Antibody changes against a winged helix-turn-helix domain

The surface covered by this antibody Fv was a nonpolar stretch of helix, together with the loops around it and a more polar helical patch nearby. It belonged to a winged helix-turn-helix domain-containing protein from Dysosmobacter, and the sequence shown may be only one domain of that protein. Every structure and every shift in binding came from computation, and none was checked by measurement.

Target: GMTHEVSCNGRKVSLTRLEFDLLLMLASHEGQIFSKEELFRAVWGQNCDDTLKVVANTVSNLRKKLTDCGSFIRTTHGGYTFRGKKENDPE

Starting antibody: VH: EVQLQQSGPELVKPGASVKISCKASGYTLSDHDVNWVKQSHGKSLEWIGDILLFSGGTSYNQKFKARATLTVDKSSSTAYMELRSLTSEDSAVYYCVKQSYRPNGPFPLEVWGTGTTVTVSS VL: DIVMTQSPASLAVSLGQRATISCRASKSPKHLPIKLEHWYQQKPGQPPKLLIYLGYNQASGVPVRFSGSGSGTDFTLNIHPVEEEDVATYYCQHISGGPKTFGSGTKLEIK

Modelled complex:
Amino acid sequence: GMTHEVSCNGRKVSLTRLEFDLLLMLASHEGQIFSKEELFRAVWGQNCDDTLKVVANTVSNLRKKLTDCGSFIRTTHGGYTFRGKKENDPE
Amino acid sequence: EVQLQQSGPELVKPGASVKISCKASGYTLSDHDVNWVKQSHGKSLEWIGDILLFSGGTSYNQKFKARATLTVDKSSSTAYMELRSLTSEDSAVYYCVKQSYRPNGPFPLEVWGTGTTVTVSS
Amino acid sequence: DIVMTQSPASLAVSLGQRATISCRASKSPKHLPIKLEHWYQQKPGQPPKLLIYLGYNQASGVPVRFSGSGSGTDFTLNIHPVEEEDVATYYCQHISGGPKTFGSGTKLEIK
């Protein structure tokens, strides 16, 4: 099927299509900062003619569903970025 | 099925630069990035870097960062890779790869270019 | 940087049998919530073609006889049953956390 596996510490996590696409975009570009506008265009596939509130709401829902792994999605001044833990990194 | 059209083969001398183009049609810039990949004759593939077509944001493999520059011309839907200070070890086929991060979106997840052969001879 | 160790370098398999190709990443971001591994097929004179993306997912138009599996730092490509058109070189790729690193390739031949 079309179900893409998502898990946190062995626990399966069920995401909507948009939540998965957002996670994939961020995790594929670790360290890169994406504005809400960039994420909206990349994930929703549309020019920005609506409120960008949907991006923030999707990030919030994604973080909640990922529980501990939600901390990999970081809010910065310029938008959102992804930073996974590395061996021996502090929590 | 649709491939990206890359510029033709290059024969250059050591120390020169090359600029390879990669032209797409039928794709929007908003949901793609372009990756550049080197394949040496009979060797494995090396990722050079990528560029987000919408913003121009770039990431580079450190091996190539000092010598490679990725750019995009949004009006013509063309991505470019310039590689400077060429040596014989740069003789290879270079591919552009358009990549979507929407597996359920309307465009193919990944489209490879036709490849550009660069030969560096003394 | 992640080093990808792919094995075997070449493989000869009888028609209708199983081919198994392995990759091991030198480091794993073992706590990442999605799999960031791809498999590619390359026939002579052609660019690589995506077969398996994000660990287990078949790319569009790829026959079901191609499957991916794996855990941790190890992942595999299986081809079963092997057909004549599968003669090609296969590459793994890991795209997490930095440079997107490819394996060294496995040349598949028919016995």

Numbering ran sequentially along each chain; residues marked heavy or light are the antibody's, and all others are the target's. At the start, light CDR-L1 lay against target F20, L23, L24 and A27, heavy CDR-H3 reached from R17 to H29, and heavy CDR-H2 met F34, E38 and R41. Each design was built on the best one so far, the incumbent, and compared with it.

Design 1. With heavy P103->L and light Y56->R, predicted affinity increased. In CDR-H3, the proline had rested on target H4 and L24. Leucine kept both, reached F20 and made a backbone hydrogen bond to D21, plausibly because it has the amide hydrogen that proline lacks. In CDR-L2, arginine turned a packing contact with target E5 into a salt bridge. Either change could have contributed, and both were carried into the new incumbent.

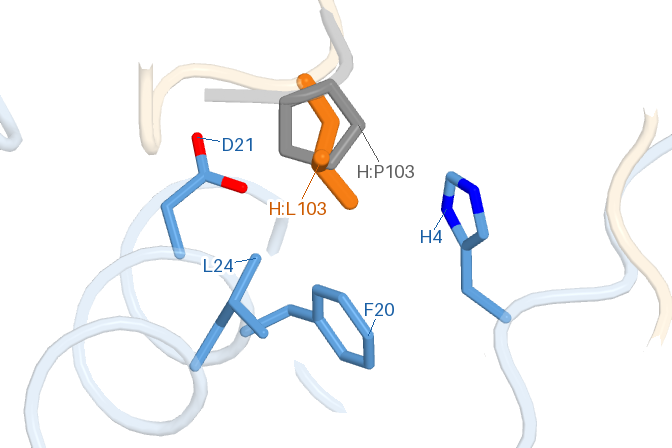
Heavy P103->L, with the old side chain gray, the new one orange, and target H4, F20, D21 and L24 blue. The close-ups each come from a single predicted structure, whose polar contacts are dashed; the description keeps to bonds found in a majority of the models.

Design 2. Light S28->T and light I34->F reduced predicted binding. Both lay in CDR-L1. The isoleucine had nestled among target V6, F20, L23, L24 and A27. In a shifted pose, phenylalanine left F20, L24 and A27 for L66, C69, F72 and F82, suggesting that the ring was too bulky for the original seat. Light T28 also lost the serine's backbone hydrogen bond with E87. The incumbent stayed.

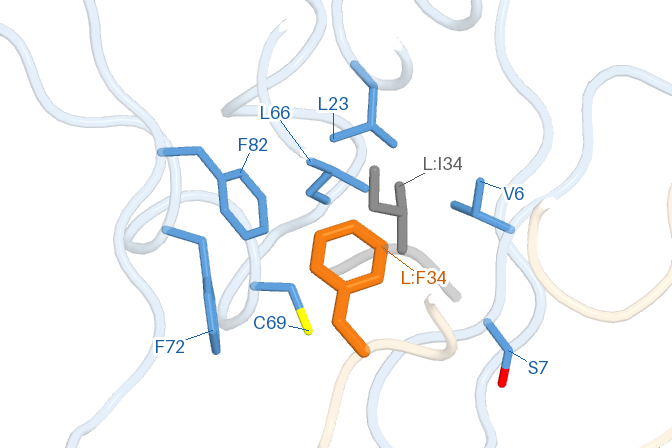
Light I34->F near target V6, L23, L66, F72 and F82, with the old binder laid onto the new pose.

Design 3. Carrying light I34->L and light L36->F, the antibody was less likely to bind, by the model. Light L34 held target F20, L23 and L24 but let go of V6 and A27, while light F36 merely kept the existing contact with A27. Leucine is the same size as isoleucine but branches farther out, so shape may have mattered here. Neither change was kept.

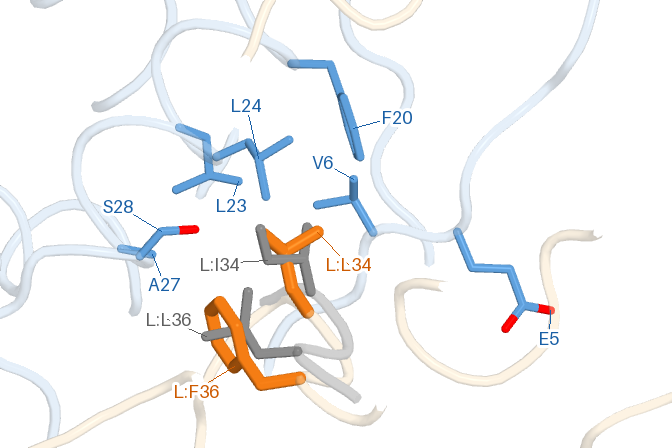
Light I34->L and light L36->F beside target V6, F20, L23, L24 and A27.

Design 4. Light I34->N with light I95->V was predicted to be severely damaging. The complex could not be modelled reliably, so there were no new contacts to read. Light I95, in CDR-L3, had only grazed target A27 and S28. The likelier cause was asparagine, whose polar amide would be poorly satisfied in a nonpolar pocket. The pair was dropped.

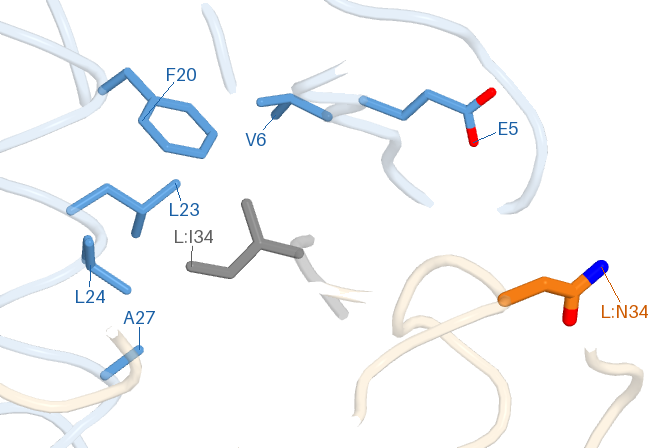
Light I34->N laid onto the earlier pose, among target V6, F20, L23, L24 and A27.

Design 5. Predicted affinity decreased with heavy D31->M and heavy R102->T. In CDR-H3, the long arginine had lain across target A42, V43 and G45, whereas threonine reached only V43. Heavy position 31, in CDR-H1, made only glancing contact before and after. Lost reach may explain the result, though heavy S55 also gave up its hydrogen bond to E38. The incumbent remained.

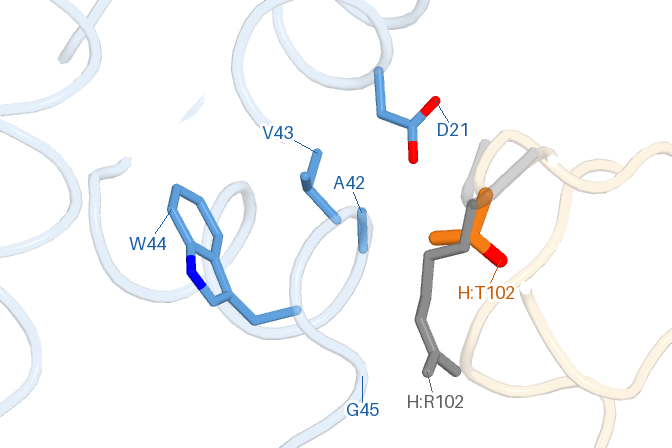
Heavy R102->T beside target A42, V43, W44 and G45.

Design 6. Light Y53->I and light K100->L sharply reduced predicted binding. The framework tyrosine had hydrogen-bonded to target H4, which an isoleucine side chain cannot do, and the CDR-L3 lysine had just brushed S28 and H29. With no dependable placement of the antibody, the cause stayed uncertain. Both changes were discarded.

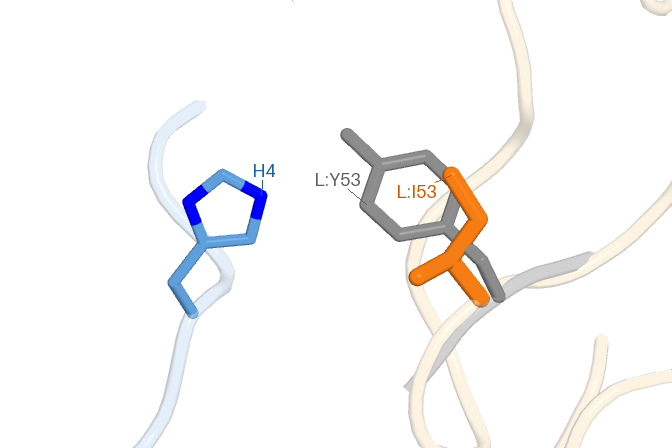
Light Y53->I laid onto the earlier pose, next to target H4.

Design 7. Heavy S55->D plus light K30->N left the antibody far less likely to bind, by the model. The CDR-H2 serine had packed against target E38 and hydrogen-bonded to it, so aspartate may have set one negative charge against another. The CDR-L1 lysine had only skimmed F72, K85 and K86. No trustworthy pose emerged to test that explanation, and the incumbent stood.

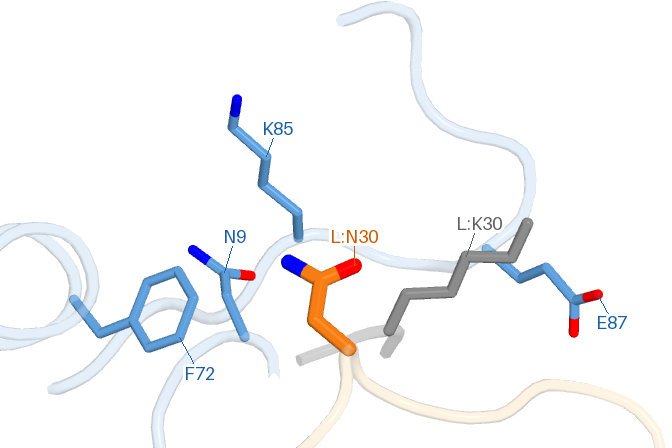
Light K30->N laid onto the earlier pose, near target N9, F72, K85 and E87.

Design 8. Heavy D31->F and light S96->K were predicted to be tolerated. Where aspartate had hardly touched the target, phenylalanine packed against R41, G45, Q46 and N47. In CDR-L3, the lysine stayed as marginal to A27 and E30 as the serine had been. Extra contact on this largely polar rim brought no evident gain, and neither change was adopted.

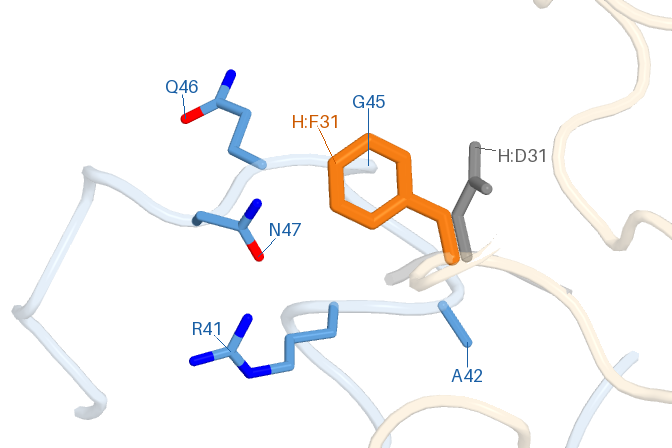
Heavy D31->F against target R41, G45, Q46 and N47.

Design 9. With heavy S30->W and heavy L103->E, predicted affinity decreased. Glutamate hydrogen-bonded to target H4 and still touched F20, but it lost the packing on L24 and the backbone bond to D21. It also brought its charge close to the acidic D21, a probable penalty. The CDR-H1 tryptophan found no stable partner, where serine had brushed R41. The incumbent was retained.

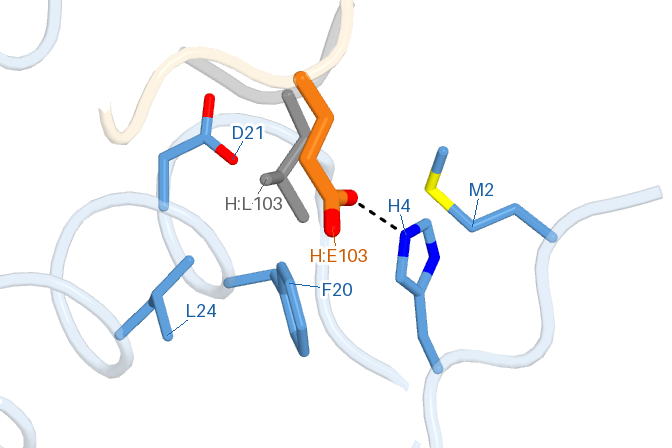
Heavy L103->E among target H4, F20, D21 and L24.

Design 10. Heavy R102->G combined with light I34->L was predicted to be damaging. Glycine gave up the arginine's packing on target A42, V43 and G45, and neighboring heavy Y101 lost its hold on M25 and H29, perhaps because the loop had loosened. Light L34 kept only L23 and L24 of the isoleucine's partners. The two effects could not be separated, and both changes were set aside.

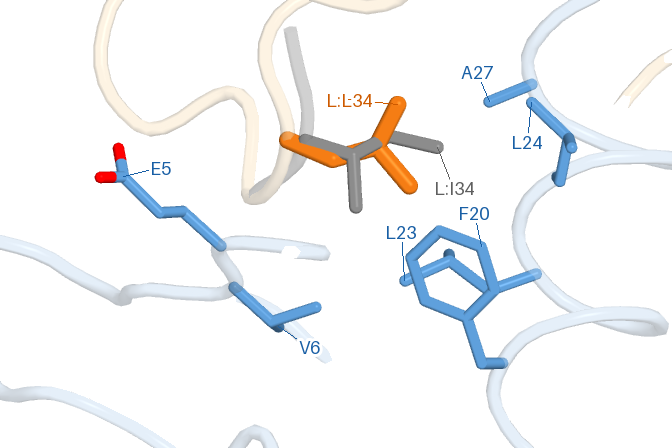
Light I34->L near target V6, F20, L23, L24 and A27.

Design 11. Predicted binding was reduced by heavy L103->G and light L54->W. Glycine preserved the backbone bond to target D21 but had no side chain to cover H4, F20 and L24. In CDR-L2, tryptophan kept L24 and lost F20. Two contacts with F20 thus disappeared together, suggesting that covering this nonpolar patch mattered. The incumbent held.

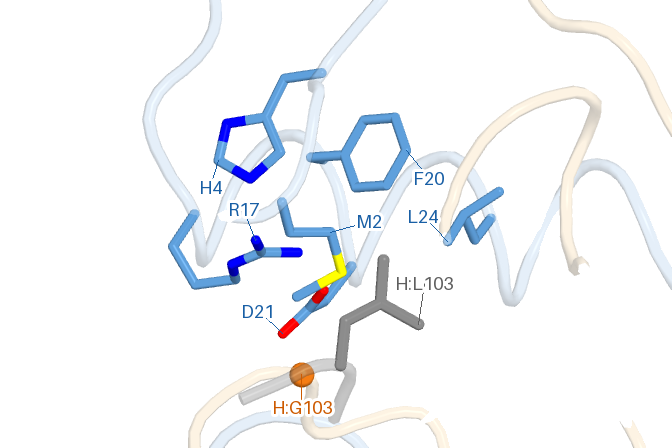
Heavy L103->G beside target H4, F20, D21 and L24.

Design 12. Heavy D31->T and light R56->Y left predicted binding essentially unchanged. Threonine settled against target G45, while the restored tyrosine lost the salt bridge and only grazed T3 and E5. This hinted that heavy L103 had mattered more than the bridge in design 1, although the threonine could have masked a loss. Neither change went forward.

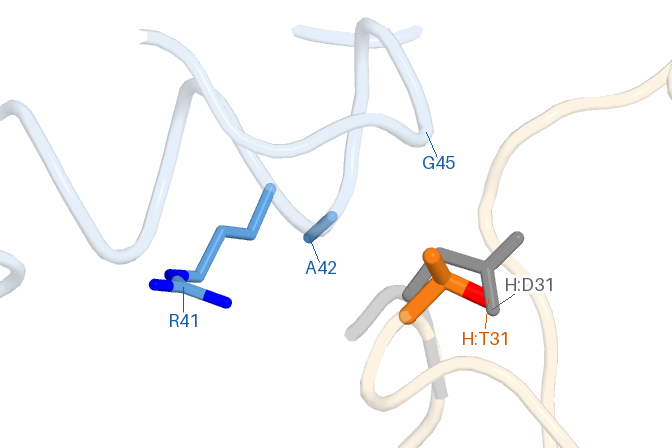
Heavy D31->T near target R41, A42 and G45.

Design 13. Heavy S59->K and heavy R102->G made the antibody less likely to bind, by the model. In CDR-H2, the first change only traded a faint contact with target Q32 for one with E30. Glycine again surrendered the packing on A42, V43 and G45, which made the missing arginine the more plausible cause. The incumbent was kept.

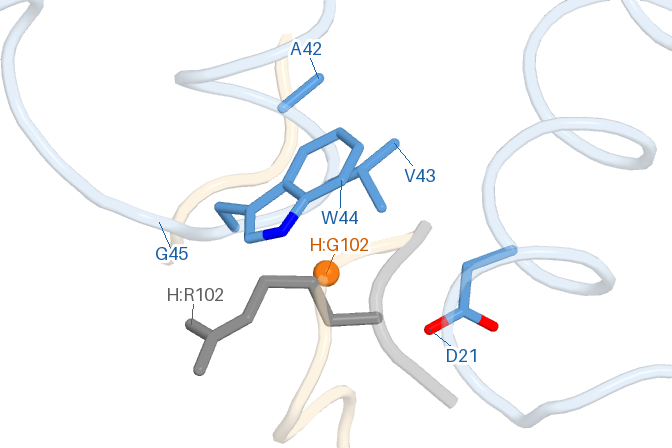
Heavy R102->G beside target D21, A42, V43 and G45.

Design 14. Predicted affinity decreased steeply with heavy L52->V and light I34->Y. The pose moved, and neither new residue kept a lasting contact. In CDR-H2, the leucine's packing on target F34 and E38 vanished, as did the links from heavy F54 to R41 and heavy S55 to E38. Valine may have been too short, and tyrosine too large for the isoleucine's pocket. The pair was rejected.

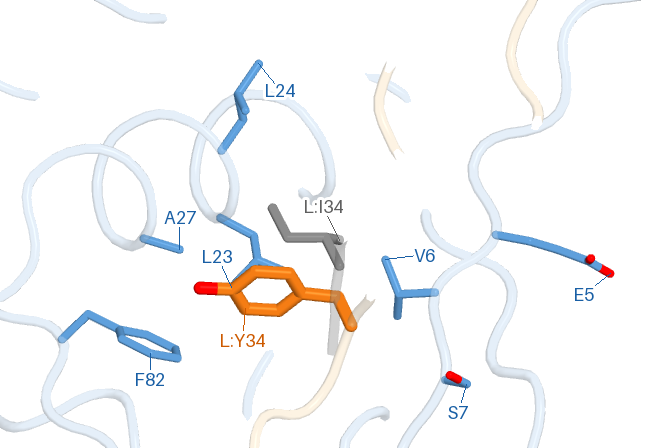
Light I34->Y near target V6, L23, L24, A27 and F82.

Design 15. For heavy T28->N and light Y53->H, predicted binding was about unchanged. The CDR-H1 position had no consistent target contact with either residue. Histidine lost the tyrosine's hydrogen bond to target H4 and only brushed M2. That bond therefore looked dispensable, and its loss alone was unlikely to explain design 6. The incumbent continued.

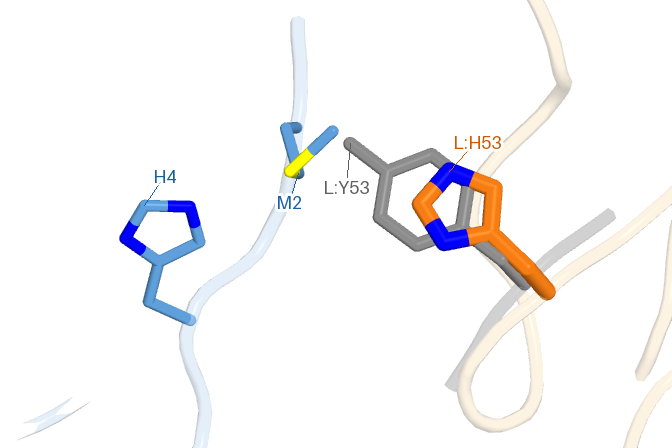
Light Y53->H near target M2 and H4.

Design 16. Light H31->I and light L32->V improved predicted binding. In CDR-L1, the histidine had hydrogen-bonded to target N9; isoleucine instead packed on K85 and formed a backbone-to-backbone hydrogen bond with it. Valine kept the leucine's contact with F82. Nearby, light S28 gained a hydrogen bond to E87 and light K30 met E30. The two beta-branched residues may have favored an extended loop that lay well along the target's tail. Both were carried forward.

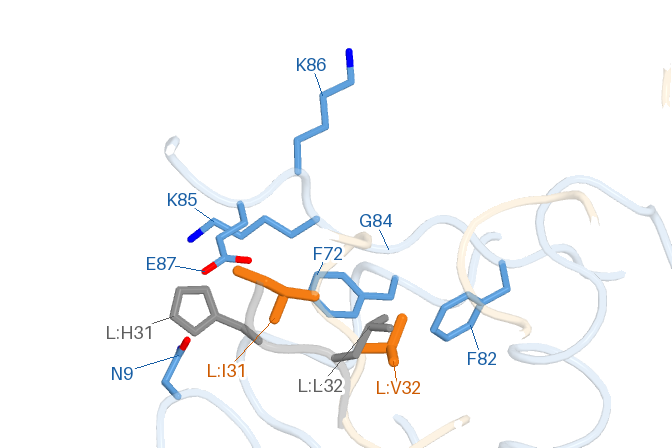
Light H31->I and light L32->V near target N9, F82, K85 and E87.

Design 16 was the best overall, combining heavy P103->L with light H31->I, L32->V and Y56->R. Its predicted binding was far better than that of the start, though confidence in the modelled interface was only moderate.

Final antibody: VH: EVQLQQSGPELVKPGASVKISCKASGYTLSDHDVNWVKQSHGKSLEWIGDILLFSGGTSYNQKFKARATLTVDKSSSTAYMELRSLTSEDSAVYYCVKQSYRLNGPFPLEVWGTGTTVTVSS VL: DIVMTQSPASLAVSLGQRATISCRASKSPKIVPIKLEHWYQQKPGQPPKLLIYLGRNQASGVPVRFSGSGSGTDFTLNIHPVEEEDVATYYCQHISGGPKTFGSGTKLEIK

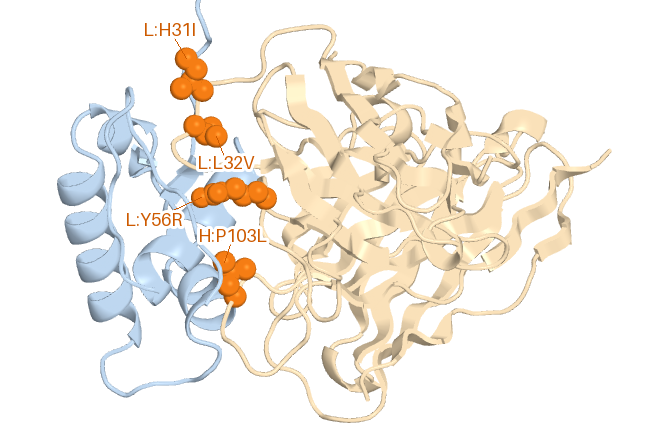
The final complex, with the target pale blue, the antibody pale orange, and side chains that differ from the start as orange spheres.

What, then, did this target want? Because changes came in pairs, each preference was an inference. The predictions favored nonpolar side chains of the right shape around target F20, L23 and L24: isoleucine at light 34 and leucine at heavy 103 and light 54. They also favored a long arginine at heavy 102 across A42 to G45, leucine at heavy 52 on F34, and a small hydrogen-bonding serine at heavy 55 beside E38. Light I31 and V32 suited the region around K85 and F82, while the salt bridge from light R56 to E5 appeared optional and heavy 31 accepted varied side chains.

The predictions disfavored acidic residues facing target D21 or E38, short side chains at heavy 102, glycine at heavy 103, and every replacement tried for light I34, whether aromatic, polar or merely branched differently.